# Side-chain changes at the interface of a nanobody and an EthD domain-containing protein

The target is a bacterial EthD domain-containing protein, and the sequence shown may be a single domain of it.

Target sequence: MRRRSFWIARIGVCEPAELDRFWLQHYCPEVIAVEASRYPSTQGIAATLGDQSEVLPVPIPLDCTDGFNEAYFGRPEMLLNPEARRACSAWAFVDDAAIQRFENDLSRDIKFGRWDERFGHFRTEPLFLGSLKLIVGR

Starting nanobody (VHH, 118 residues): EVQLVESGGGVVQPGRSLRLSCAASGFTFSSYSMHWVRQAPGKGLEWIGNINPGGIANYNPSLKSLVTISRDDSTNTLYLQMNSLRAEDTAIYYCARISYNPGELSDWGKGTLVTVSS

Predicted complex (target, then binder):
Amino acid sequence: MRRRSFWIARIGVCEPAELDRFWLQHYCPEVIAVEASRYPSTQGIAATLGDQSEVLPVPIPLDCTDGFNEAYFGRPEMLLNPEARRACSAWAFVDDAAIQRFENDLSRDIKFGRWDERFGHFRTEPLFLGSLKLIVGR
Amino acid sequence: EVQLVESGGGVVQPGRSLRLSCAASGFTFSSYSMHWVRQAPGKGLEWIGNINPGGIANYNPSLKSLVTISRDDSTNTLYLQMNSLRAEDTAIYYCARISYNPGELSDWGKGTLVTVSS
């Protein structure tokens, strides 16, 4: 007897076409490109799961404890921490020179208020609708 | 094996309150963010909110004044308090552990049905 299930597949992915909308693109397009190259489109995954698959955008809370780049949307200082970057596997594929440039540019912009001028509203945004999707197959 | 079991659904009149529970097992519940998601008949999935290991909850802005998420780590139980229920709150309510890591599966319960009806 076949058991009915609502949980055929549930996969969290970042939509690659949306990754370059995150402010990190302005500081390290290299890591964004690495991330974008690693995922199929959410449409492609949904097609593999069948006609009745659904895509749910998942908001990322400001206090997210998971280690991925968009988790730090309102906490740019965290991406200057090598341990936080190490939890985000895409950084392992970025050259040391690009990482050094990123650190210099971001730390300078934070120090002199340019990051806050452009992106400071994220520091108090409770939720970020980034590239993260949950794909549910039936 | 991760298991999430929702309970507390049923038929309730508009304007009333209802508290849903989710019993968790098979993982260290206190270490994970937990989520509530719902699906109304004929509609897509709607994220309700989450609660972090530290007990701070975040909510879908359209629902923020109507719901409260809490957790009891000593009993591995997640809660959803819903107030001032409306017919549009009729849905299957799911407890979930959503993974933010690419390619990892999220864990979901089977859901509990809430019907708001006169």

The site combines target strand residues, including R10 to C14, L56, L132 and L134, with loops around P59 to F68 and L127. The nanobody meets it with CDR3, CDR2 and one face of its framework. Numbering is sequential along each chain and follows no antibody scheme. Every structure and binding outcome described here is computed rather than measured.

Each candidate is made from and compared with the template, the best design up to that point.

## CDR3 and CDR2 along the target loops

The CDR3 change Y100L is predicted to benefit binding relative to the starting design. Leucine keeps the tyrosine's contacts with target D66, F68 and L132, trades C64 for V58, and adds a hydrogen bond from its backbone to D66. Binder N101, P102 and E104 also gain contacts, suggesting that the smaller hydrophobic side chain lets the loop settle closer. Y100L enters the template.

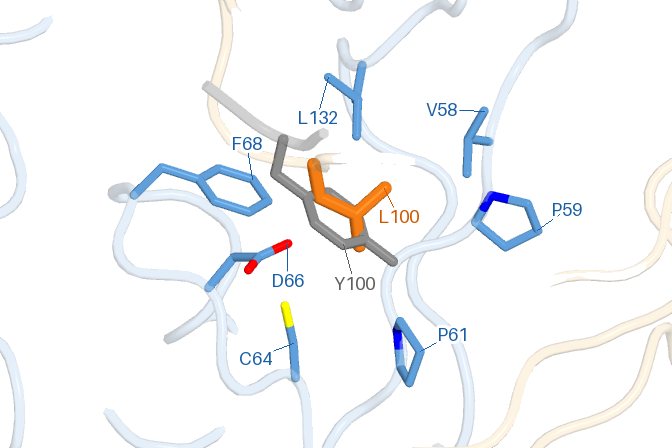
Y100L, with the old side chain in gray, the new one in orange, and target residues including V58, D66, F68 and L132 in blue. Here and below, any dashes link polar atoms that lie close in one sampled model; the discussion ignores those that don't recur across predictions.

With N58Y in CDR2, the binder is expected to hold the target about as before. The ring lies against target P61, D63, P126 and L127 and, like the asparagine, hydrogen-bonds to D63. This wider footprint brings no clear advantage, and the template keeps N58.

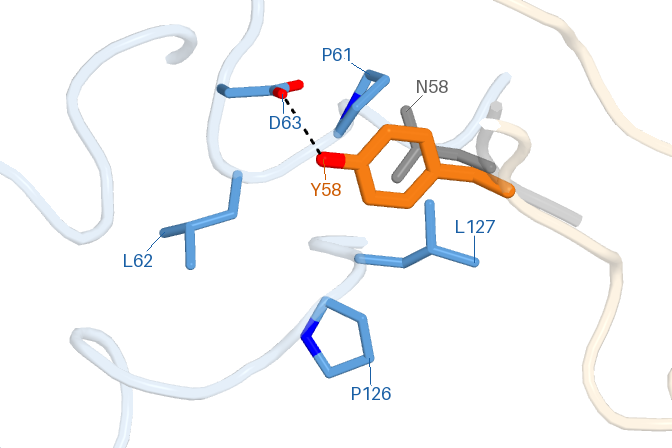
N58Y beside target P61, D63, P126 and L127.

G103K makes the binder far weaker in the prediction and is set aside. The glycine pairs its backbone with that of target G12, whereas the candidate cannot be placed reliably on the target. The pairing may require a conformation or a closeness of approach that lysine cannot manage.

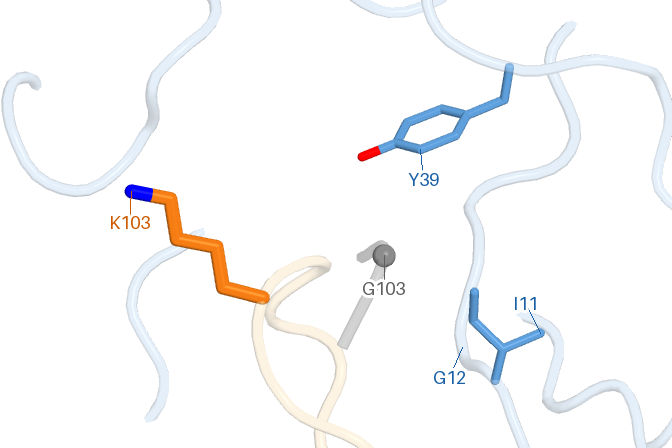
G103K laid onto the earlier design's pose, near target I11, G12 and Y39.

N101K seems to help modelled binding. The asparagine rests on target D66 and hydrogen-bonds to the G67 backbone; lysine instead lies against F68 and bonds to the backbone of A87, in a helix. Its length probably brings that partner within reach. N101K is carried forward.

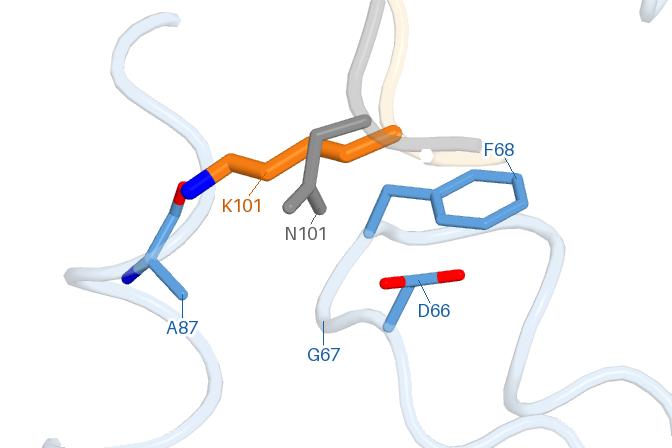
N101K among target D66, G67, F68 and A87.

## CDR3 along the target strand

L105P is computed to be roughly neutral for binding. Leucine sits against target I11, while proline only grazes R10 and I11, so the leucine's packing appears to contribute little. The template retains L105.

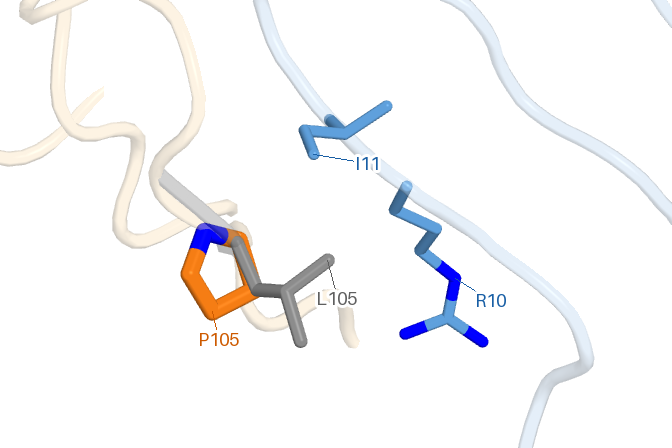
L105P next to target R10 and I11.

Once K101R and S106L are introduced together, the binder is predicted to bind more loosely, and neither is kept. Arginine preserves the bond to target A87 but shifts its packing from F68 to D66. Leucine maintains the backbone pairing with target R10 and adds packing against R10 and L134. These contacts do not explain the decline, which cannot be assigned to either change alone.

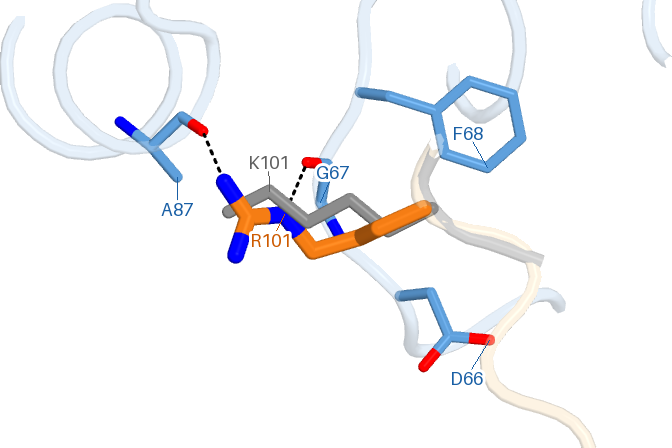
K101R with target D66, G67, F68 and A87.

Combining K101G with L105P renders the binder much less potent by prediction, and the template stands. No dependable bound structure emerges to compare with the former contacts at target F68, A87 and I11. Since L105P alone is tolerated, the likelier cause is the loss of the lysine side chain or the flexibility of glycine, although the two changes may interact.

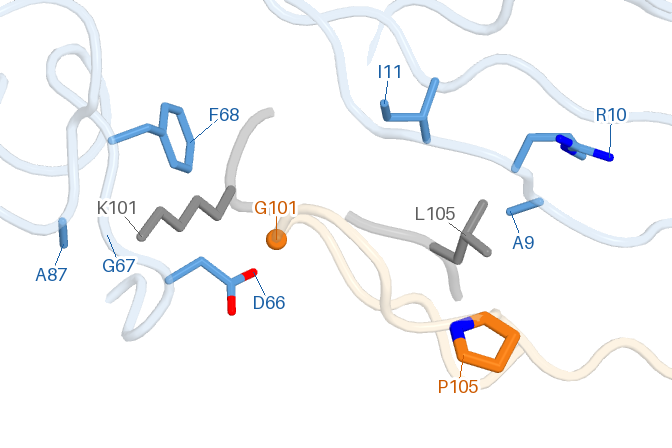
K101G and L105P with target residues including R10, I11, F68 and A87.

P102Y appears to hurt computed binding and is not retained. Proline contacts target C14 and F68, whereas tyrosine turns to V13 and Y39. Binder K101 also loses its bond to target A87, and binder N58 and L100 lose contacts with target P61 and C64, respectively. The compact, rigid proline may therefore help position its neighbours.

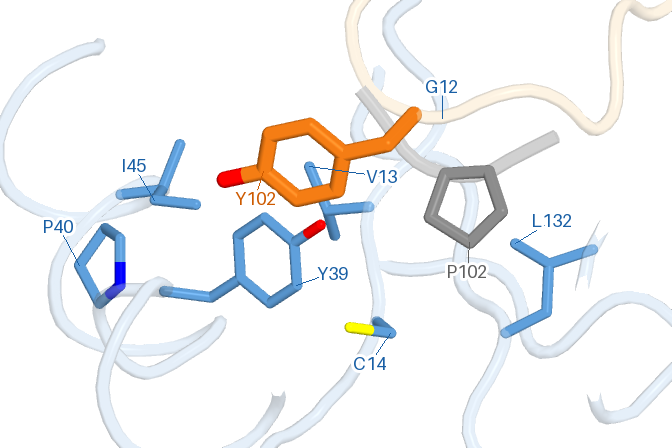
P102Y near target residues including V13, C14 and Y39.

## Side chains across the CDR2 and CDR3 surface

The pair N58Y and E104S is predicted to be beneficial relative to the template. Tyrosine keeps the hydrogen bond to target D63 and extends the packing at P61 and L127 to D63 and P126. Serine makes the same backbone bond to target G12 as glutamate, with a smaller, uncharged side chain. This candidate alone does not separate the two contributions, and both changes join the template.

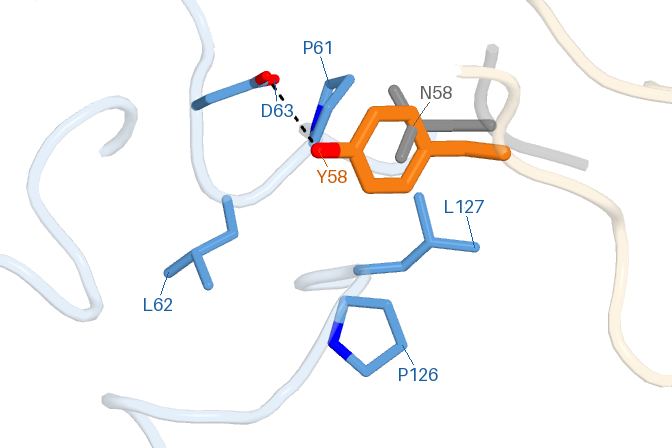
N58Y against target P61, L62, D63, P126 and L127.

With the reversion K101N, the binder is expected to grip the target less tightly. Asparagine returns to target D66 and the G67 backbone, giving up the bond to A87. A regained contact between binder L100 and target D66 does not appear to compensate, and lysine stays.

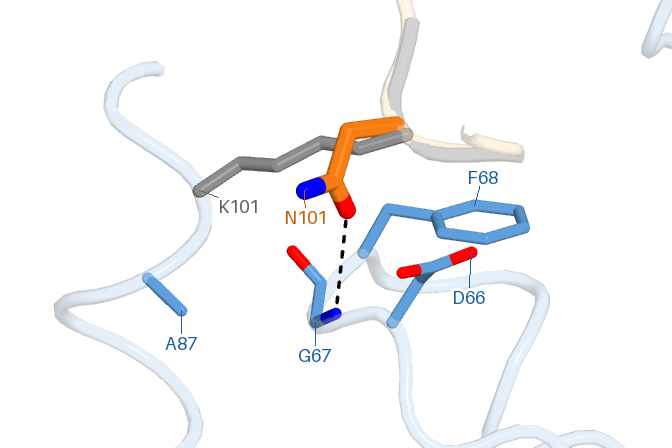
K101N beside target D66, G67, F68 and A87.

L105I leaves the modelled binder about equally potent. Both isomers lie against target I11, and an extra hydrogen bond from binder S106 to the target R10 backbone makes no evident difference. Position 105 again looks permissive, and the template is unchanged.

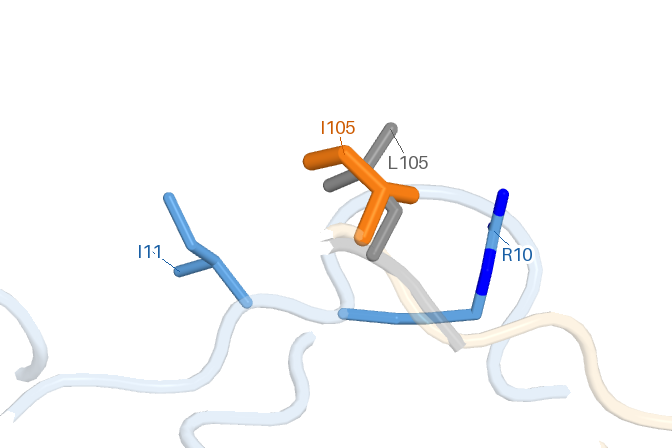
L105I alongside target R10 and I11.

K101S seems to weaken predicted binding and is dropped. Serine loses the bond to target A87 and only brushes G12, D66, G67 and F68. As with asparagine, a polar group on a short side chain apparently cannot substitute for the reach of lysine.

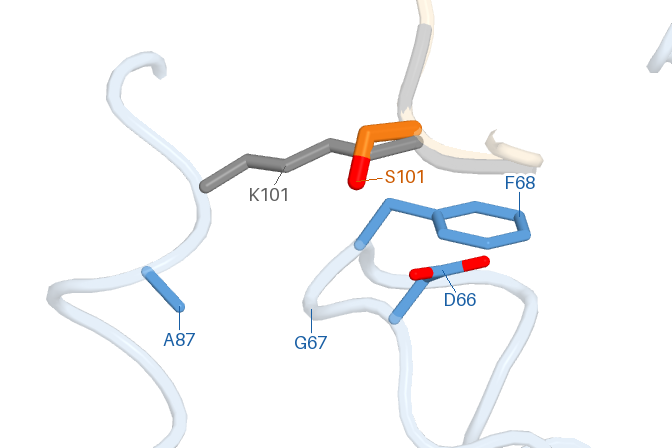
K101S near target D66, G67, F68 and A87.

D107P is computed to be detrimental, so the template keeps aspartate. Either residue makes only marginal contact with target R10, and binder L100 and K101 actually gain packing against target D66. The contacts offer no explanation, though proline might strain the backbone beside the strand pairing.

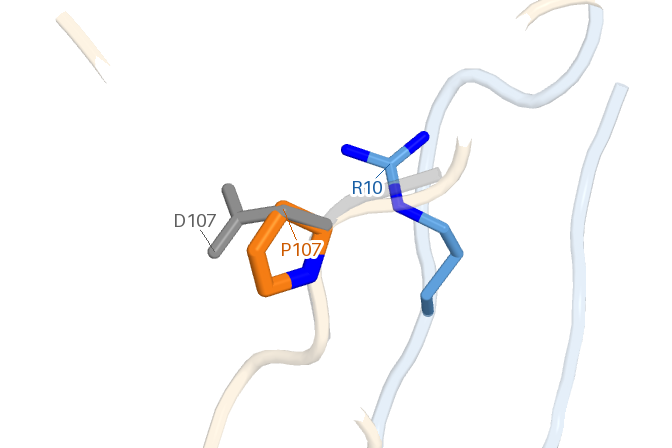
D107P next to target R10.

Once S106Y is in place, the binder is predicted to bind far more loosely. The backbone bonds to target R10 persist and the ring reaches G12 and L134, but binder I98 loses its own contact with L134. The bulky ring may crowd a surface that is already filled, a reading consistent with the earlier decline of the pair containing S106L. Serine remains.

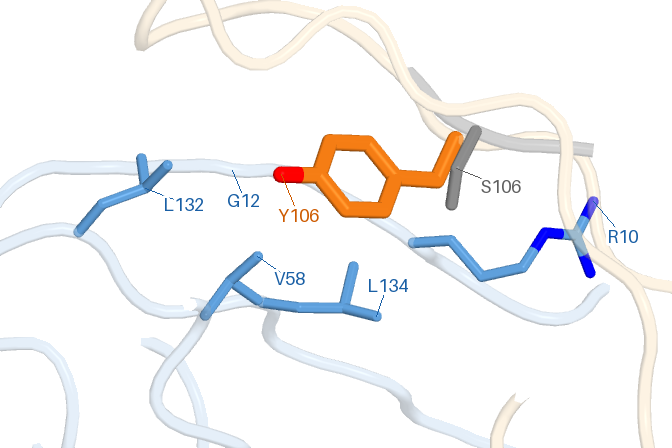
S106Y among target R10, G12, V58, L132 and L134.

## The target's proline-rich loop and adjoining hydrophobic patch

Y58W lowers the binder's expected potency and is not carried forward. Tryptophan covers the same target residues as tyrosine, namely P61, D63, P126 and L127, but lacks the hydrogen bond to D63. Both asparagine and tyrosine supply that bond, so its loss is a plausible cause.

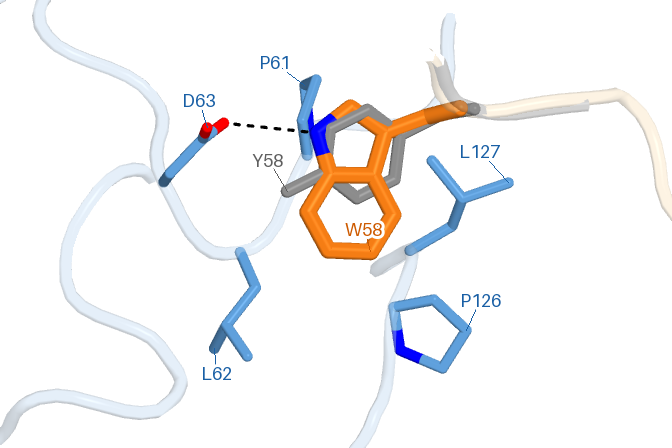
Y58W beside target P61, D63, P126 and L127.

Y58N together with L100G appears to damage modelled binding severely, and neither change is kept. The candidate has no trustworthy placement on the target. In the template, L100 contacts target V58, P61, C64, F68 and L132, and glycine would leave this largely hydrophobic patch uncovered. Because earlier templates tolerate N58, L100G is the likelier cause, though it is not tested alone.

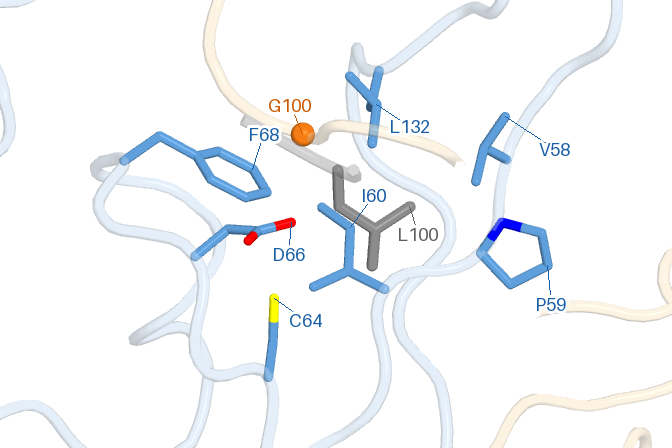
L100G with target residues including V58, C64, F68 and L132.

Y58N by itself is predicted to be about neutral, and the template keeps tyrosine. Asparagine gives up packing against target D63 and P126 but still touches P61 and L127 and hydrogen-bonds to D63. This points to L100G as the source of the preceding loss, and to E104S as the main source of the gain from N58Y with E104S.

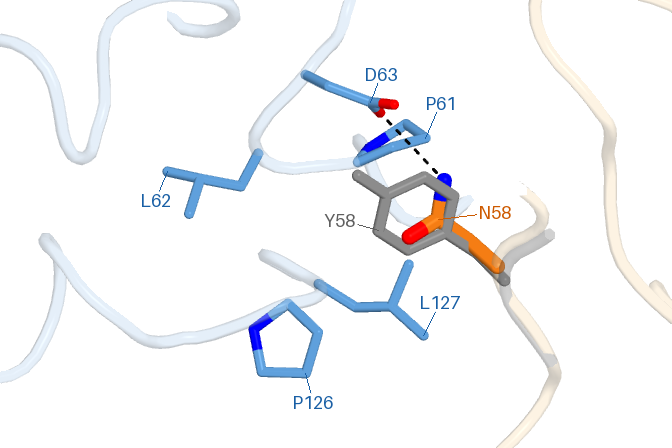
Y58N near target P61, D63, P126 and L127.

With S99P, the binder is computed to bind more tightly, and the change is kept. Proline, like serine, scarcely meets target D66. The differences lie in the framework, where binder L45, Y94 and W108 gain contact with target W7, while L45 leaves target V136. Proline may stiffen the base of CDR3 and adjust how the framework sits, but its own contacts do not account for the gain.

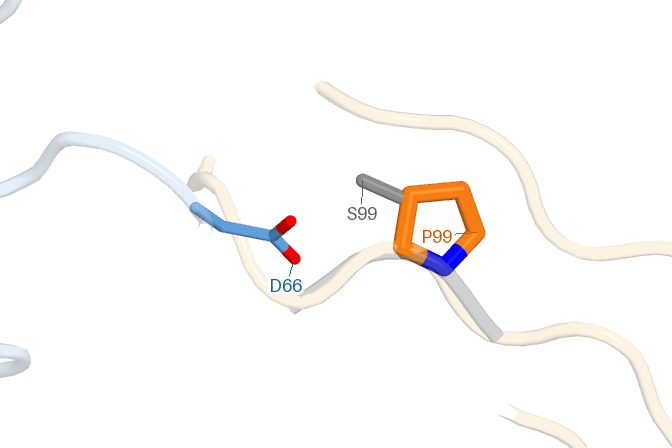
S99P next to target D66.

## The whole interface

The best design overall carries N58Y, S99P, Y100L, N101K and E104S. Its predicted binding is far better than that of the starting design, and its interface is modelled with confidence.

Final sequence: EVQLVESGGGVVQPGRSLRLSCAASGFTFSSYSMHWVRQAPGKGLEWIGNINPGGIAYYNPSLKSLVTISRDDSTNTLYLQMNSLRAEDTAIYYCARIPLKPGSLSDWGKGTLVTVSS

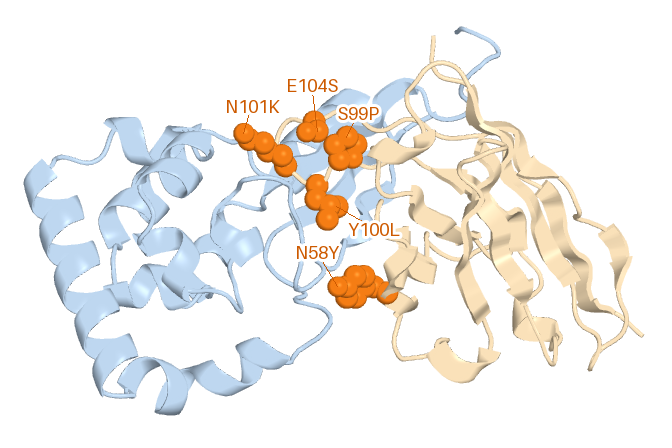
The final complex, with the target in pale blue, the binder in pale orange, and side chains that differ from the start as orange spheres.

The predictions favor a CDR3 that pairs its backbone with the target strand, through binder G103 and S104 at target G12 and binder S106 at target R10. Small residues suit these positions, while position 105 accepts leucine, isoleucine or proline. Earlier in the loop, the preferred residues are proline at 99, leucine at 100 against target F68 and L132, lysine at 101 reaching the target A87 backbone, and proline at 102 against target C14 and F68.

In CDR2, position 58 does best with a side chain that hydrogen-bonds to target D63, whether asparagine or tyrosine. Binder V37, L45, W47, Y94 and W108 provide hydrophobic framework contacts, and binder Q39 bonds to target E54 and R138, although no candidate varies these positions.

The predictions disfavor lysine at 103, tyrosine at 102 or 106, short side chains at 101, tryptophan at 58, proline at 107 and, by inference, glycine at 100. They favor a compact, closely fitted CDR3 with its hydrogen bonds intact over larger side chains that merely touch more of the target.